The surface covered by the binder ran from a patch of aromatic and aliphatic side chains, along an exposed strand, to a pocket lined with histidines and arginines. It belonged to a bacterial aspartyl/asparaginyl/proline hydroxylase domain-containing protein, and the binder was a 69-residue minibinder. All structures and binding effects here were computed, and none was measured.

Target sequence: MSLDNKNIIDLDLKKDQKVLDFSDFQKQDIKFDINKLQEAYNQIVQTRKFDDGGGIAHFGAICLTQIPGDPDSIKGSKARGSYWTKPDKSGKEVTRDVSIDEAAYSEFIPDYENTYFKEVFDALSSKYKLGRVRILLKEPRSTLSWHRDPEPRLHIPIITNPGCLMVIDNVAKHMPADGSVWVTNNVKYHNAFNGGEENRVHLVACVLDYKFN

Starting binder: MNLKKLKSFIIVSPIDGIEYAILYRMPGSKEPRVILVDKNGDPKIIDADELPDSDEVIEEEITEVDEDE

Predicted structure:
């Protein structure tokens, strides 16, 4: 077999140059404590189960933010993402039936105030304009559907394995669970894979004011 | 197994230098792509017809979740 590095993960190899301004996976200057992230996750799942998003098989989310004073804003299909389901040659987005006003999800849910995720939320909110902030589960041997999102996403891997990959266009990336923070250009067609034998758990936020060059 | 007919699968060793691979298709594409993950955890994307045939490959189907992130 002949592997052509030019066609494979070419952009990931230029981490220390201005080419990173064109990367669809942008490592951020902020970093958190991976042990505290994992402790906060373990703390939450002692009393919370992943929401199935209104009955979606293999889907799992724990919302960390809600519309102020509105715990119903995170129930059912409102725990799911929005996405376009068709190849877009017309420039039109086809989304799910449920519309989400991401900017309205400004309240960190009080039940989690004593976890490290509060510290993470405060730091991220000082740097980015956030939409929903969620803990997302990706089961072993699973993928999402190929889609585009209305805005970029911020990822903080908490639990991962080498089979956890995100693909944007023709570039695959493994984002490590080392406390690093990544912004991904989800407005392009993308997918996420967990080809491993263990769960993937990421903190994922919509970022409403991030600009890719 | 006819790799071009599969939606997604996982190849577990012993492809030389490959820990595992994930086959996928972009919407509307006839040609599958493969993500190869080596023993160092480094991913690479190739066209599926560049994947070597092997009778020793263990194939598993991957579950597609109707969701985004």
């Amino acid at each position: 077999m002949s592997l052509d590095n030019k066609n494979i993960i070419d952009l990931d190899l230029k981490k220390d140059q201005k080419v990173l301004d064109f990367s669809d996976f942008q490592k951020q200057d902020i970093k958190f404590d991976i042990n505290k992230l994992q402790e906060a996750y373990n703390q939450i799942v002692q009393t919370r189960k992943f929401d199935d998003g209104g009955g979606i098989a293999h889907f799992g989310a724990i919302c960390l933010t809600q519309i102020p004073g509105d715990p119903d804003s995170i129930k059912g299909s409102k725990a799911r993402g929005s996405y376009w389901t068709k190849p877009d040659k017309s420039g039109k987005e086809v989304t799910r039936d449920v519309s989400i006003d991401e900017a309205a999800y400004s309240e960190f849910i009080p039940d989690y105030e004593n976890t490290y995720f509060k510290e993470v939320f405060d730091a991220l909110s000082s740097k980015y304009k956030l939409g929903r902030v969620r803990i997302l589960l990706k089961e072993p041997r699973s993928t999402l559907s190929w889609h585009r999102d209305p805005e970029p996403r911020l990822h903080i891997p908490i639990i991962t394995n080498p089979g956890c990959l995100m693909v944007i266009d023709n570039v695959a990336k493994h984002m490590p669970a080392d406390g690093s923070v990544w912004v991904t250009n989800n407005v392009k067609y993308h997918n996420a894979f967990n080809g491993g034998e263990e769960n993937r758990v990421h903190l994922v936020a919509c970022v409403l004011d991030y600009k890719f060059n | 197994m006819n790799l071009k007919k599969l939606k997604s699968f996982i190849i577990v060793s012993p492809i030389d230098g490959i820990e595992y691979a994930i086959l996928y298709r972009m919407p509307g594409s006839k040609e599958p792509r493969v993500i190869l993950v080596d023993k160092n955890g480094d991913p690479k994307i190739i066209d599926a017809d560049e994947l070597p045939d092997s009778d020793e490959v263990i194939e598993e189907e991957i579950t597609e979740v109707d969701e985004d992130e």

In the starting model, binder Ile22, Tyr24, Ile35 and Ile45 lay on the patch around target Trp146, Leu165, Ala172 and Phe193. Binder Thr63 and Val65 paired with the target backbone along Arg141 to Ser145, and the acidic tail reached the pocket. Each design was built on the running best and compared with it, beginning with this one.

Once Tyr24→Phe/Lys44→Thr was made in design 1, the predicted interaction with the target was preserved. Phe24 lay against target Trp146 and Phe193 as tyrosine had, suggesting that the hydroxyl was dispensable. Binder position 44 traded target Ile8 and Ile9 for Leu13. Neither change was kept.

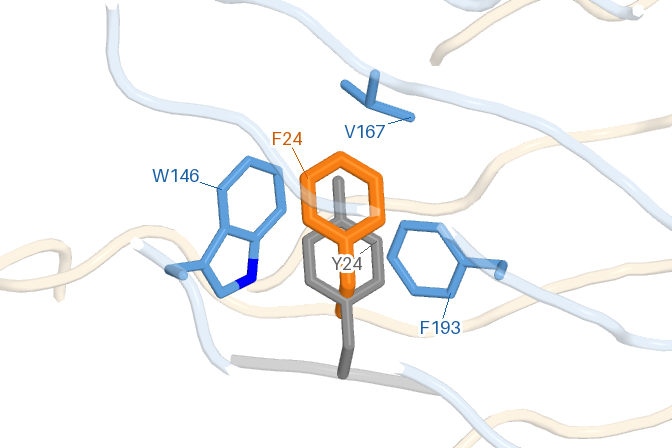
Tyr24→Phe, with the old side chain in gray, the new one in orange, and target Trp146, Val167 and Phe193 in blue. The close-ups each come from a single predicted structure, whose polar contacts are dashed; the text counts only contacts that most of the models share.

Carrying Ile22→Met/Ile45→Met, design 2 was predicted to bind worse than the running best. Ile22 had rested on target Phe193, and Ile45 on target Asn170, Val171 and Ala172. The variant could not be placed reliably and was dropped. Flexible methionine may have fitted this patch less well than branched isoleucine at either position.

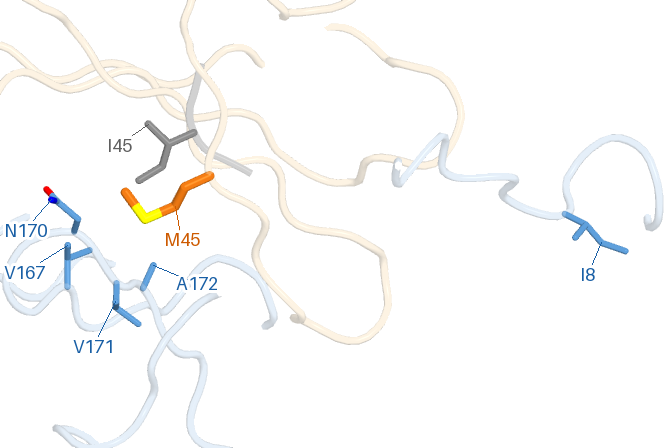
Ile45→Met beside target Val167, Asn170, Val171 and Ala172.

Design 3, the Tyr24→Thr/Leu36→Asp variant, was a weaker predicted binder than the running best. Tyr24 had touched target Trp146 and Phe193, and Leu36 target Leu3, but the new contacts were uncertain. Losing the aromatic ring or putting a charge at a nonpolar contact could each have been costly. The starting design stayed in place.

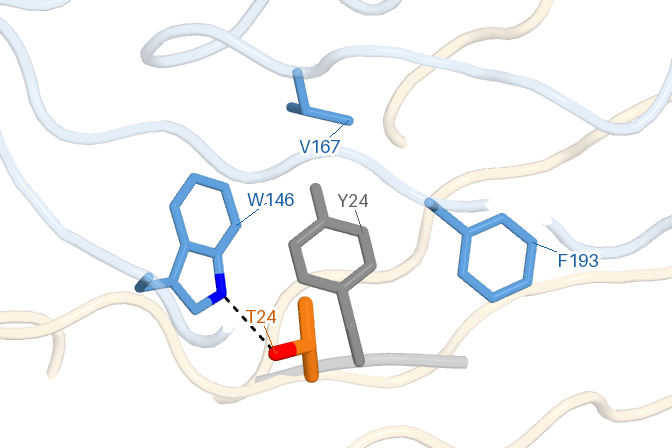
Tyr24→Thr with target Trp146, Val167 and Phe193.

Relative to the running best, Ile22→Asp/Glu69→His in design 4 seemed to strongly disfavor complex formation in the model. No dependable arrangement emerged, and the pair was discarded. Aspartate put a charge where isoleucine had covered target Phe193. Histidine replaced a residue that had formed a salt bridge with target Arg200 and sat against Leu136, Leu144 and His155 in the pocket. Either change could have accounted for the loss.

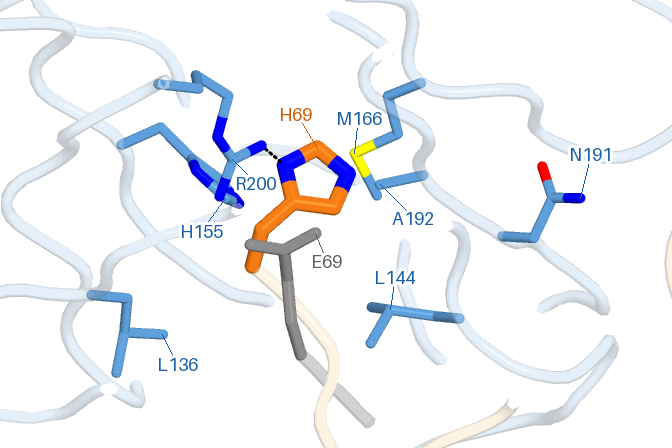
Glu69→His among target Leu136, Leu144, His155 and Arg200.

In design 5, Glu67→Arg seemed to leave predicted affinity intact. Glu67 had touched target Phe59, formed a salt bridge with target Arg80, and hydrogen-bonded to the target backbone at Gly81 and Ser145. In a shifted pose, arginine leaned on target Ile56, close to the like charge of Arg80, and neighboring tail residues lost hydrogen bonds. That a charge reversal was tolerated suggested the original salt bridge added little. The change was not adopted.

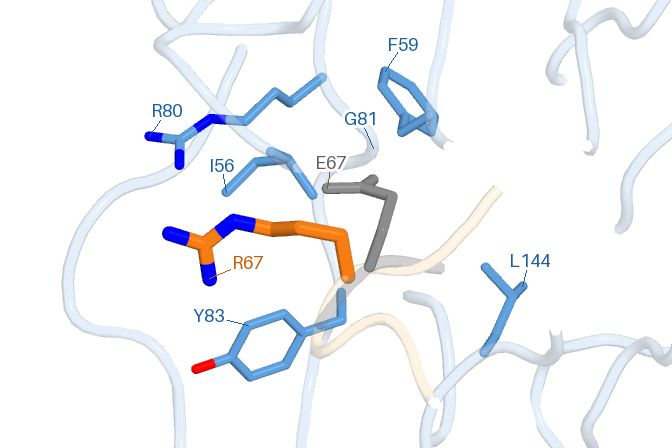
Glu67→Arg near target Ile56, Phe59, Arg80 and Gly81.

Once Pro52→Val/Glu67→Tyr was made in design 6, the modelled interaction was undermined. Pro52 had touched target Met1, and Glu67 had sat by target Phe59 and Arg80. With no trustworthy model of the new complex, the loss of a loop-stiffening proline could not be separated from the arrival of a bulky ring. Both were set aside.

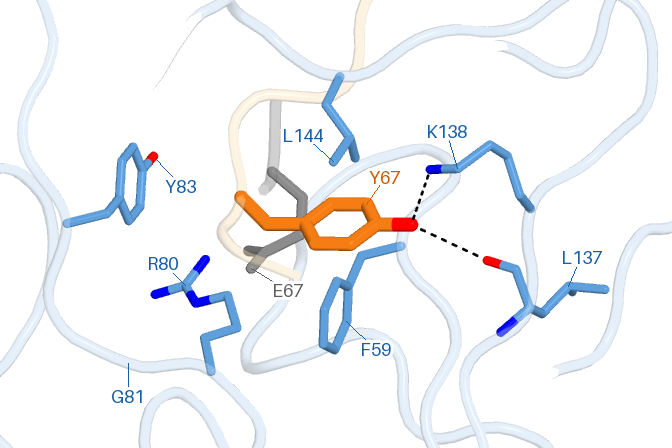
Glu67→Tyr with target Phe59, Arg80, Tyr83 and Leu144.

Carrying Tyr24→Phe/Arg25→Pro, design 7 was expected to bind worse than the running best. Its placement was unresolved, and it was dropped. The backbone of binder Arg25 had hydrogen-bonded to target Trp146. Proline restricts the backbone and lacks an amide hydrogen, so it may have disturbed that loop. It was the likelier cause because Phe24 had been tolerated in design 1, although neither was tested alone.

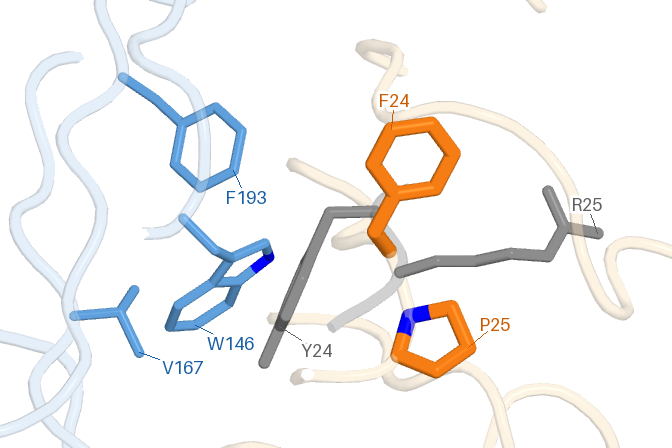
Tyr24→Phe/Arg25→Pro beside target Trp146, Val167 and Phe193.

Design 8, the Ile62→Leu variant, was a stronger predicted binder than the running best. Isoleucine had lain against target Arg141 and Ser142, and leucine kept both and also reached Thr143, while binder Glu69 lost touch with target Leu136. Moving the side-chain branch one carbon outward probably improved the fit just ahead of the paired strands. This design became the running best.

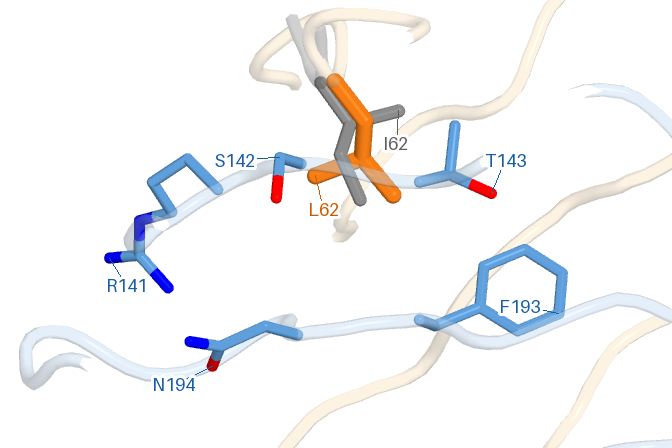
Ile62→Leu alongside target Arg141, Ser142, Thr143 and Phe193.

Relative to that running best, Arg25→Tyr/Leu62→Asp in design 9 was computed to disfavor complex formation sharply. Arg25 had only grazed target Trp146, whereas Leu62 had covered target Arg141 to Thr143. The variant found no convincing position and was rejected. A short, charged aspartate plausibly could not replace leucine's nonpolar contact, even near an arginine, though the tyrosine may have contributed.

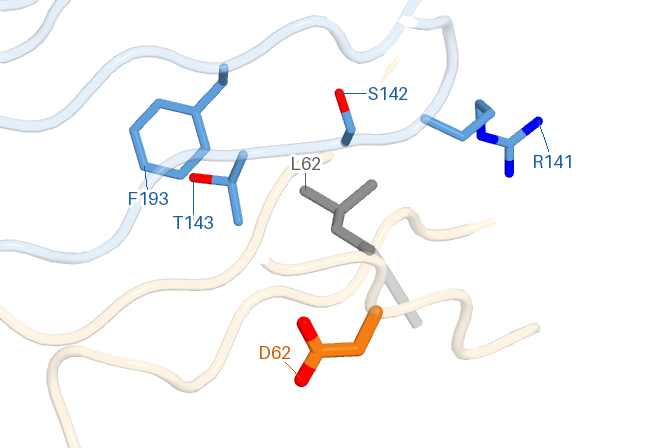
Leu62→Asp with target Arg141, Ser142, Thr143 and Phe193.

In design 10, Pro43→Met/Asp68→Asn seemed to diminish predicted affinity. Met43 retained target Leu165 and Ala172 and added Lys173. Asn68 stayed against target Gly81 and Tyr83 and escaped the like charge of target Asp149, but gave up salt bridges to target Arg134 and Arg153. Binder Ile35 also came off target Phe193. The lost charge pairing or the altered fit on the patch may have outweighed the gains, and neither change was kept.

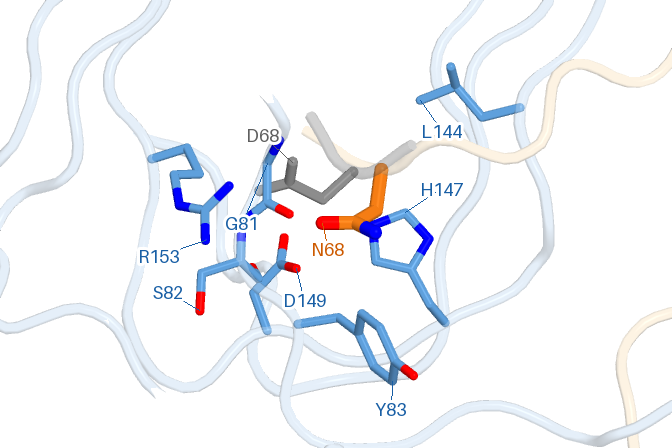
Asp68→Asn among target Gly81, Tyr83, His147, Asp149 and Arg153.

Once Leu62→Met/Glu69→His was made in design 11, the computed interaction was about as strong as in the running best. Met62 held target Arg141 and Ser142 and exchanged Thr143 for Phe193. His69 merely brushed target Arg80, where glutamate had bridged to target Lys138 and Arg200. The binder shifted, and its Asp66 and Asp68 paired with target Lys86, perhaps in compensation. The pair was not carried forward, but it pointed toward Ile22→Asp as the larger problem in design 4.

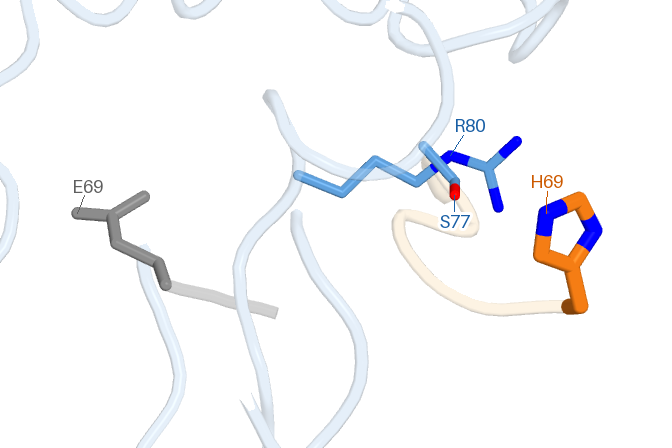
Glu69→His near target Ser77 and Arg80, with the old binder laid onto the new pose.

Carrying Ile35→Gln, design 12 was predicted to bind far worse than the running best. Ile35 had nestled among target Leu165, Val167 and Phe193. The new contacts could not be established, but this lone change probably put a polar amide into a hydrophobic site with little to hydrogen-bond to. Isoleucine was retained.

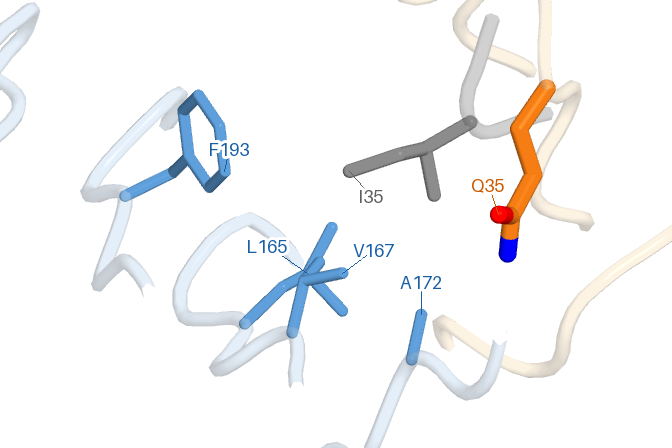
Ile35→Gln with target Leu165, Val167, Ala172 and Phe193, the variant laid onto the earlier design's pose.

Design 13, the Ile10→Leu/Tyr24→Phe variant, was a much stronger predicted binder than the running best. Leu10 kept target Arg141 but no longer touched Gly195, Phe24 kept target Trp146 and Phe193, and binder Glu19 picked up target Pro162. These small differences did not explain so large a gain. Phe24 had brought no evident benefit in earlier pairings, so the cause could have been Leu10, the combination, or the background now containing Leu62. Both changes entered the running best.

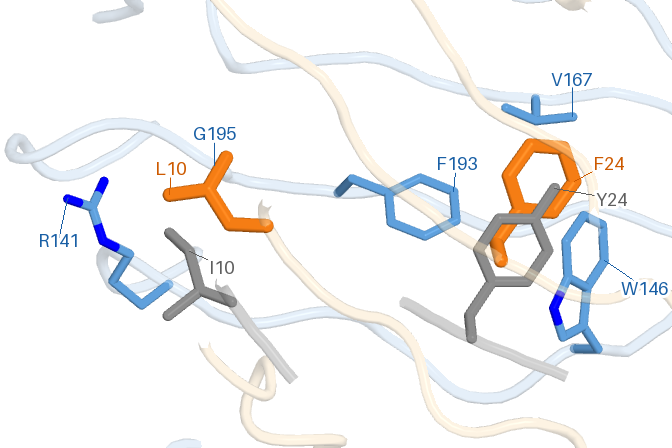
Ile10→Leu/Tyr24→Phe with target Arg141, Trp146, Phe193 and Gly195.

Relative to the running best, Asp16→His/Leu62→Glu in design 14 seemed to heavily disfavor the modelled complex. Asp16 had only skimmed target Ile8, while Leu62 had rested on target Arg141 and Thr143. Neither replacement held a lasting contact. The binder moved, and target Arg141 lost both its salt bridge to binder Glu60 and its backbone pairing with binder Thr63. As in design 9, an acid at position 62 was the suspect without being isolated, and the pair was dropped.

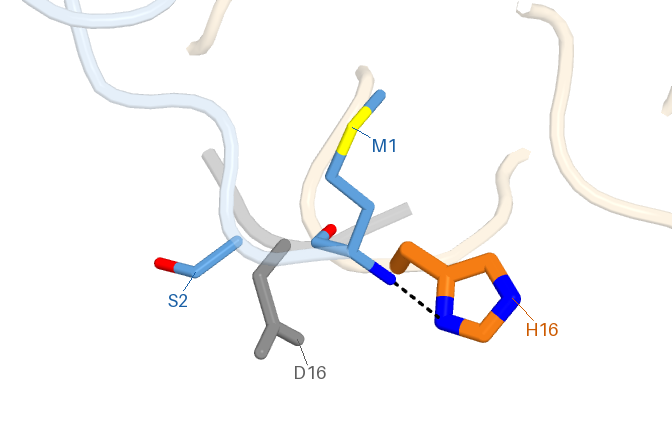
Asp16→His with target Met1 and Ser2.

In design 15, Met26→Ser/Ser54→Ile seemed to leave computed affinity intact. Met26 had touched target Trp146 and Asp169. The smaller serine kept only Trp146, while binder Arg33 gained a hydrogen bond to the Asp169 backbone, possibly offsetting the loss. Position 54 had no consistent contact with the target in either form. The running best was unchanged.

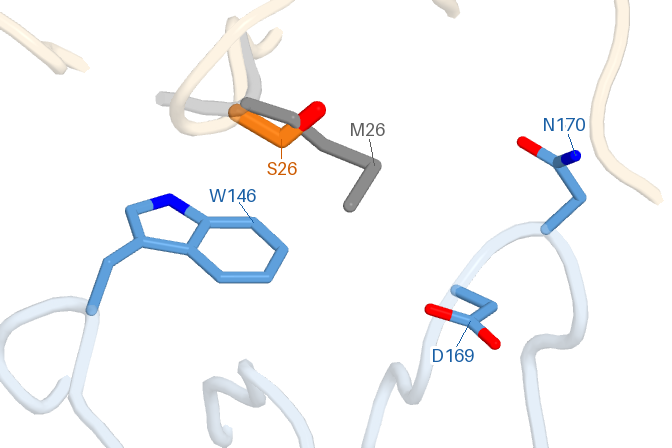
Met26→Ser beside target Trp146, Asp169 and Asn170.

Once Glu64→Gln was made in design 16, the predicted interaction was weakened. Glutamate had lain against target Ser145 and hydrogen-bonded to it, whereas glutamine only touched target Thr143. The two side chains are similar in size, so the carboxylate was probably the better partner for the serine. Glu64 stayed.

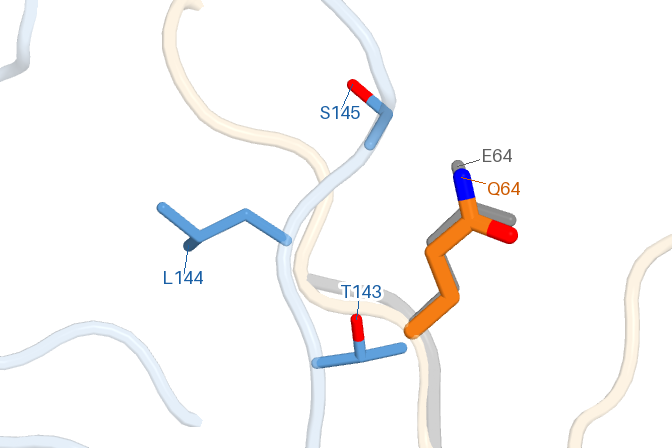
Glu64→Gln alongside target Thr143, Leu144 and Ser145.

Carrying Met26→Gln/Glu67→Gly, design 17 was predicted to bind better than the running best. Gln26 stayed on target Trp146 and hydrogen-bonded to the backbone of target Asp169, which methionine had simply touched. Glu67 had rested on target Phe59, and glycine made only glancing contacts. As the pose shifted, binder Ser8 met target Phe193 and binder Asp66 lost its hydrogen bond to target Arg80. The new polar contact, a more flexible tail, or both may have helped, and the pair was carried forward.

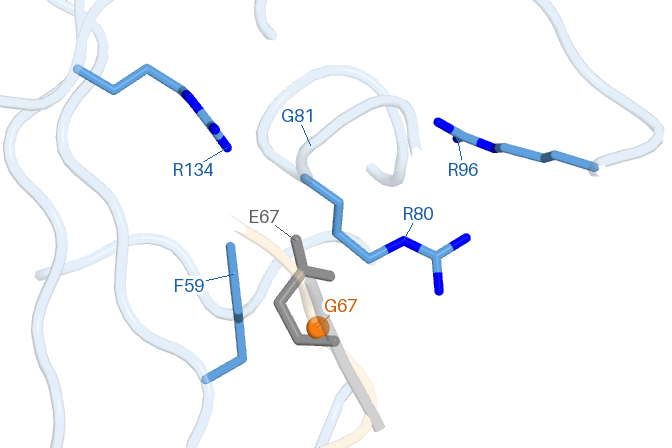
Glu67→Gly near target Phe59, Arg80 and Gly81.

Design 18, the Leu6→Asn variant, was an equivalent predicted binder when set against the running best. Leucine had scarcely reached target Trp146, and asparagine made no persistent contact, as would fit a position at the fringe of the interface. Contact with target Thr143 passed from binder Leu62 to Glu64. The change was not kept.

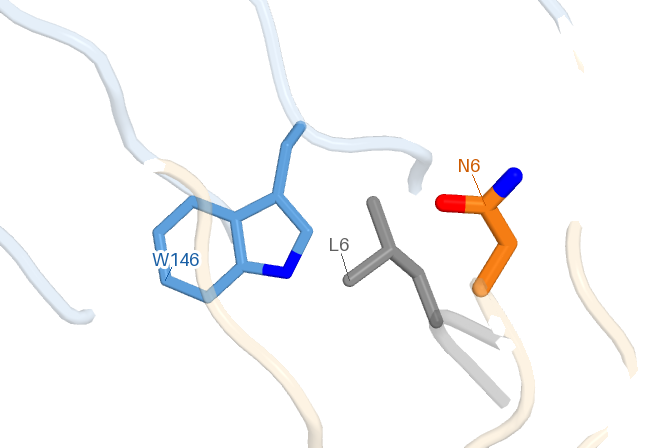
Leu6→Asn with target Trp146.

The best design overall was design 17, which carried Ile10→Leu/Tyr24→Phe/Met26→Gln/Ile62→Leu/Glu67→Gly. It was predicted to bind far better than the start, and its interface was modelled with confidence.

Final binder: MNLKKLKSFLIVSPIDGIEYAILFRQPGSKEPRVILVDKNGDPKIIDADELPDSDEVIEEELTEVDGDE

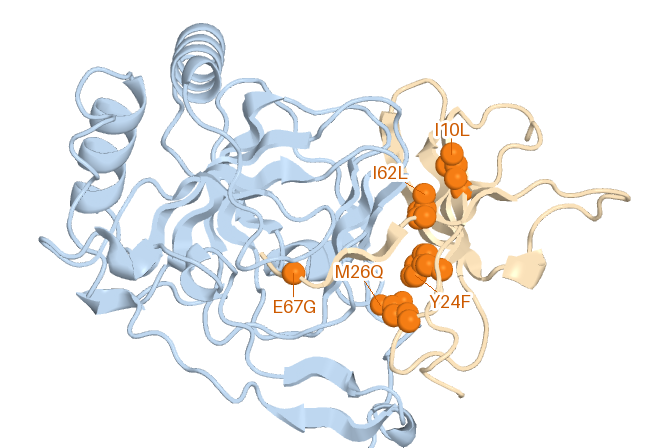
The whole final complex, with the target in pale blue, the binder in pale orange, and side chains that differ from the start as orange spheres.

Taken together, the predictions favored nonpolar cover for the target patch around Trp146, Leu165, Val167, Ala172 and Phe193. Binder Ile35 had the clearest support, and paired changes pointed to isoleucine at 22 and 45 and an aromatic ring at 24. Leu10 and Phe24 were favored together, as were Gln26 and Gly67. Along the target strand, where binder Thr63 and Val65 supplied backbone pairing, the models preferred leucine at 62 against target Arg141 and Thr143, and glutamate at 64 beside target Ser145.

The binder's tail was more forgiving, accepting arginine at 67 and, alongside Met62, histidine at 69, although Asp68 near target Arg153 appeared worth keeping. The predictions argued most directly against glutamine at binder positions 35 and 64. From paired changes, they also argued against an acid at 22 or 62 and proline at 25. Even beside the target's positively charged Arg141, they favored a well-fitted hydrophobic side chain at 62 over an opposite charge.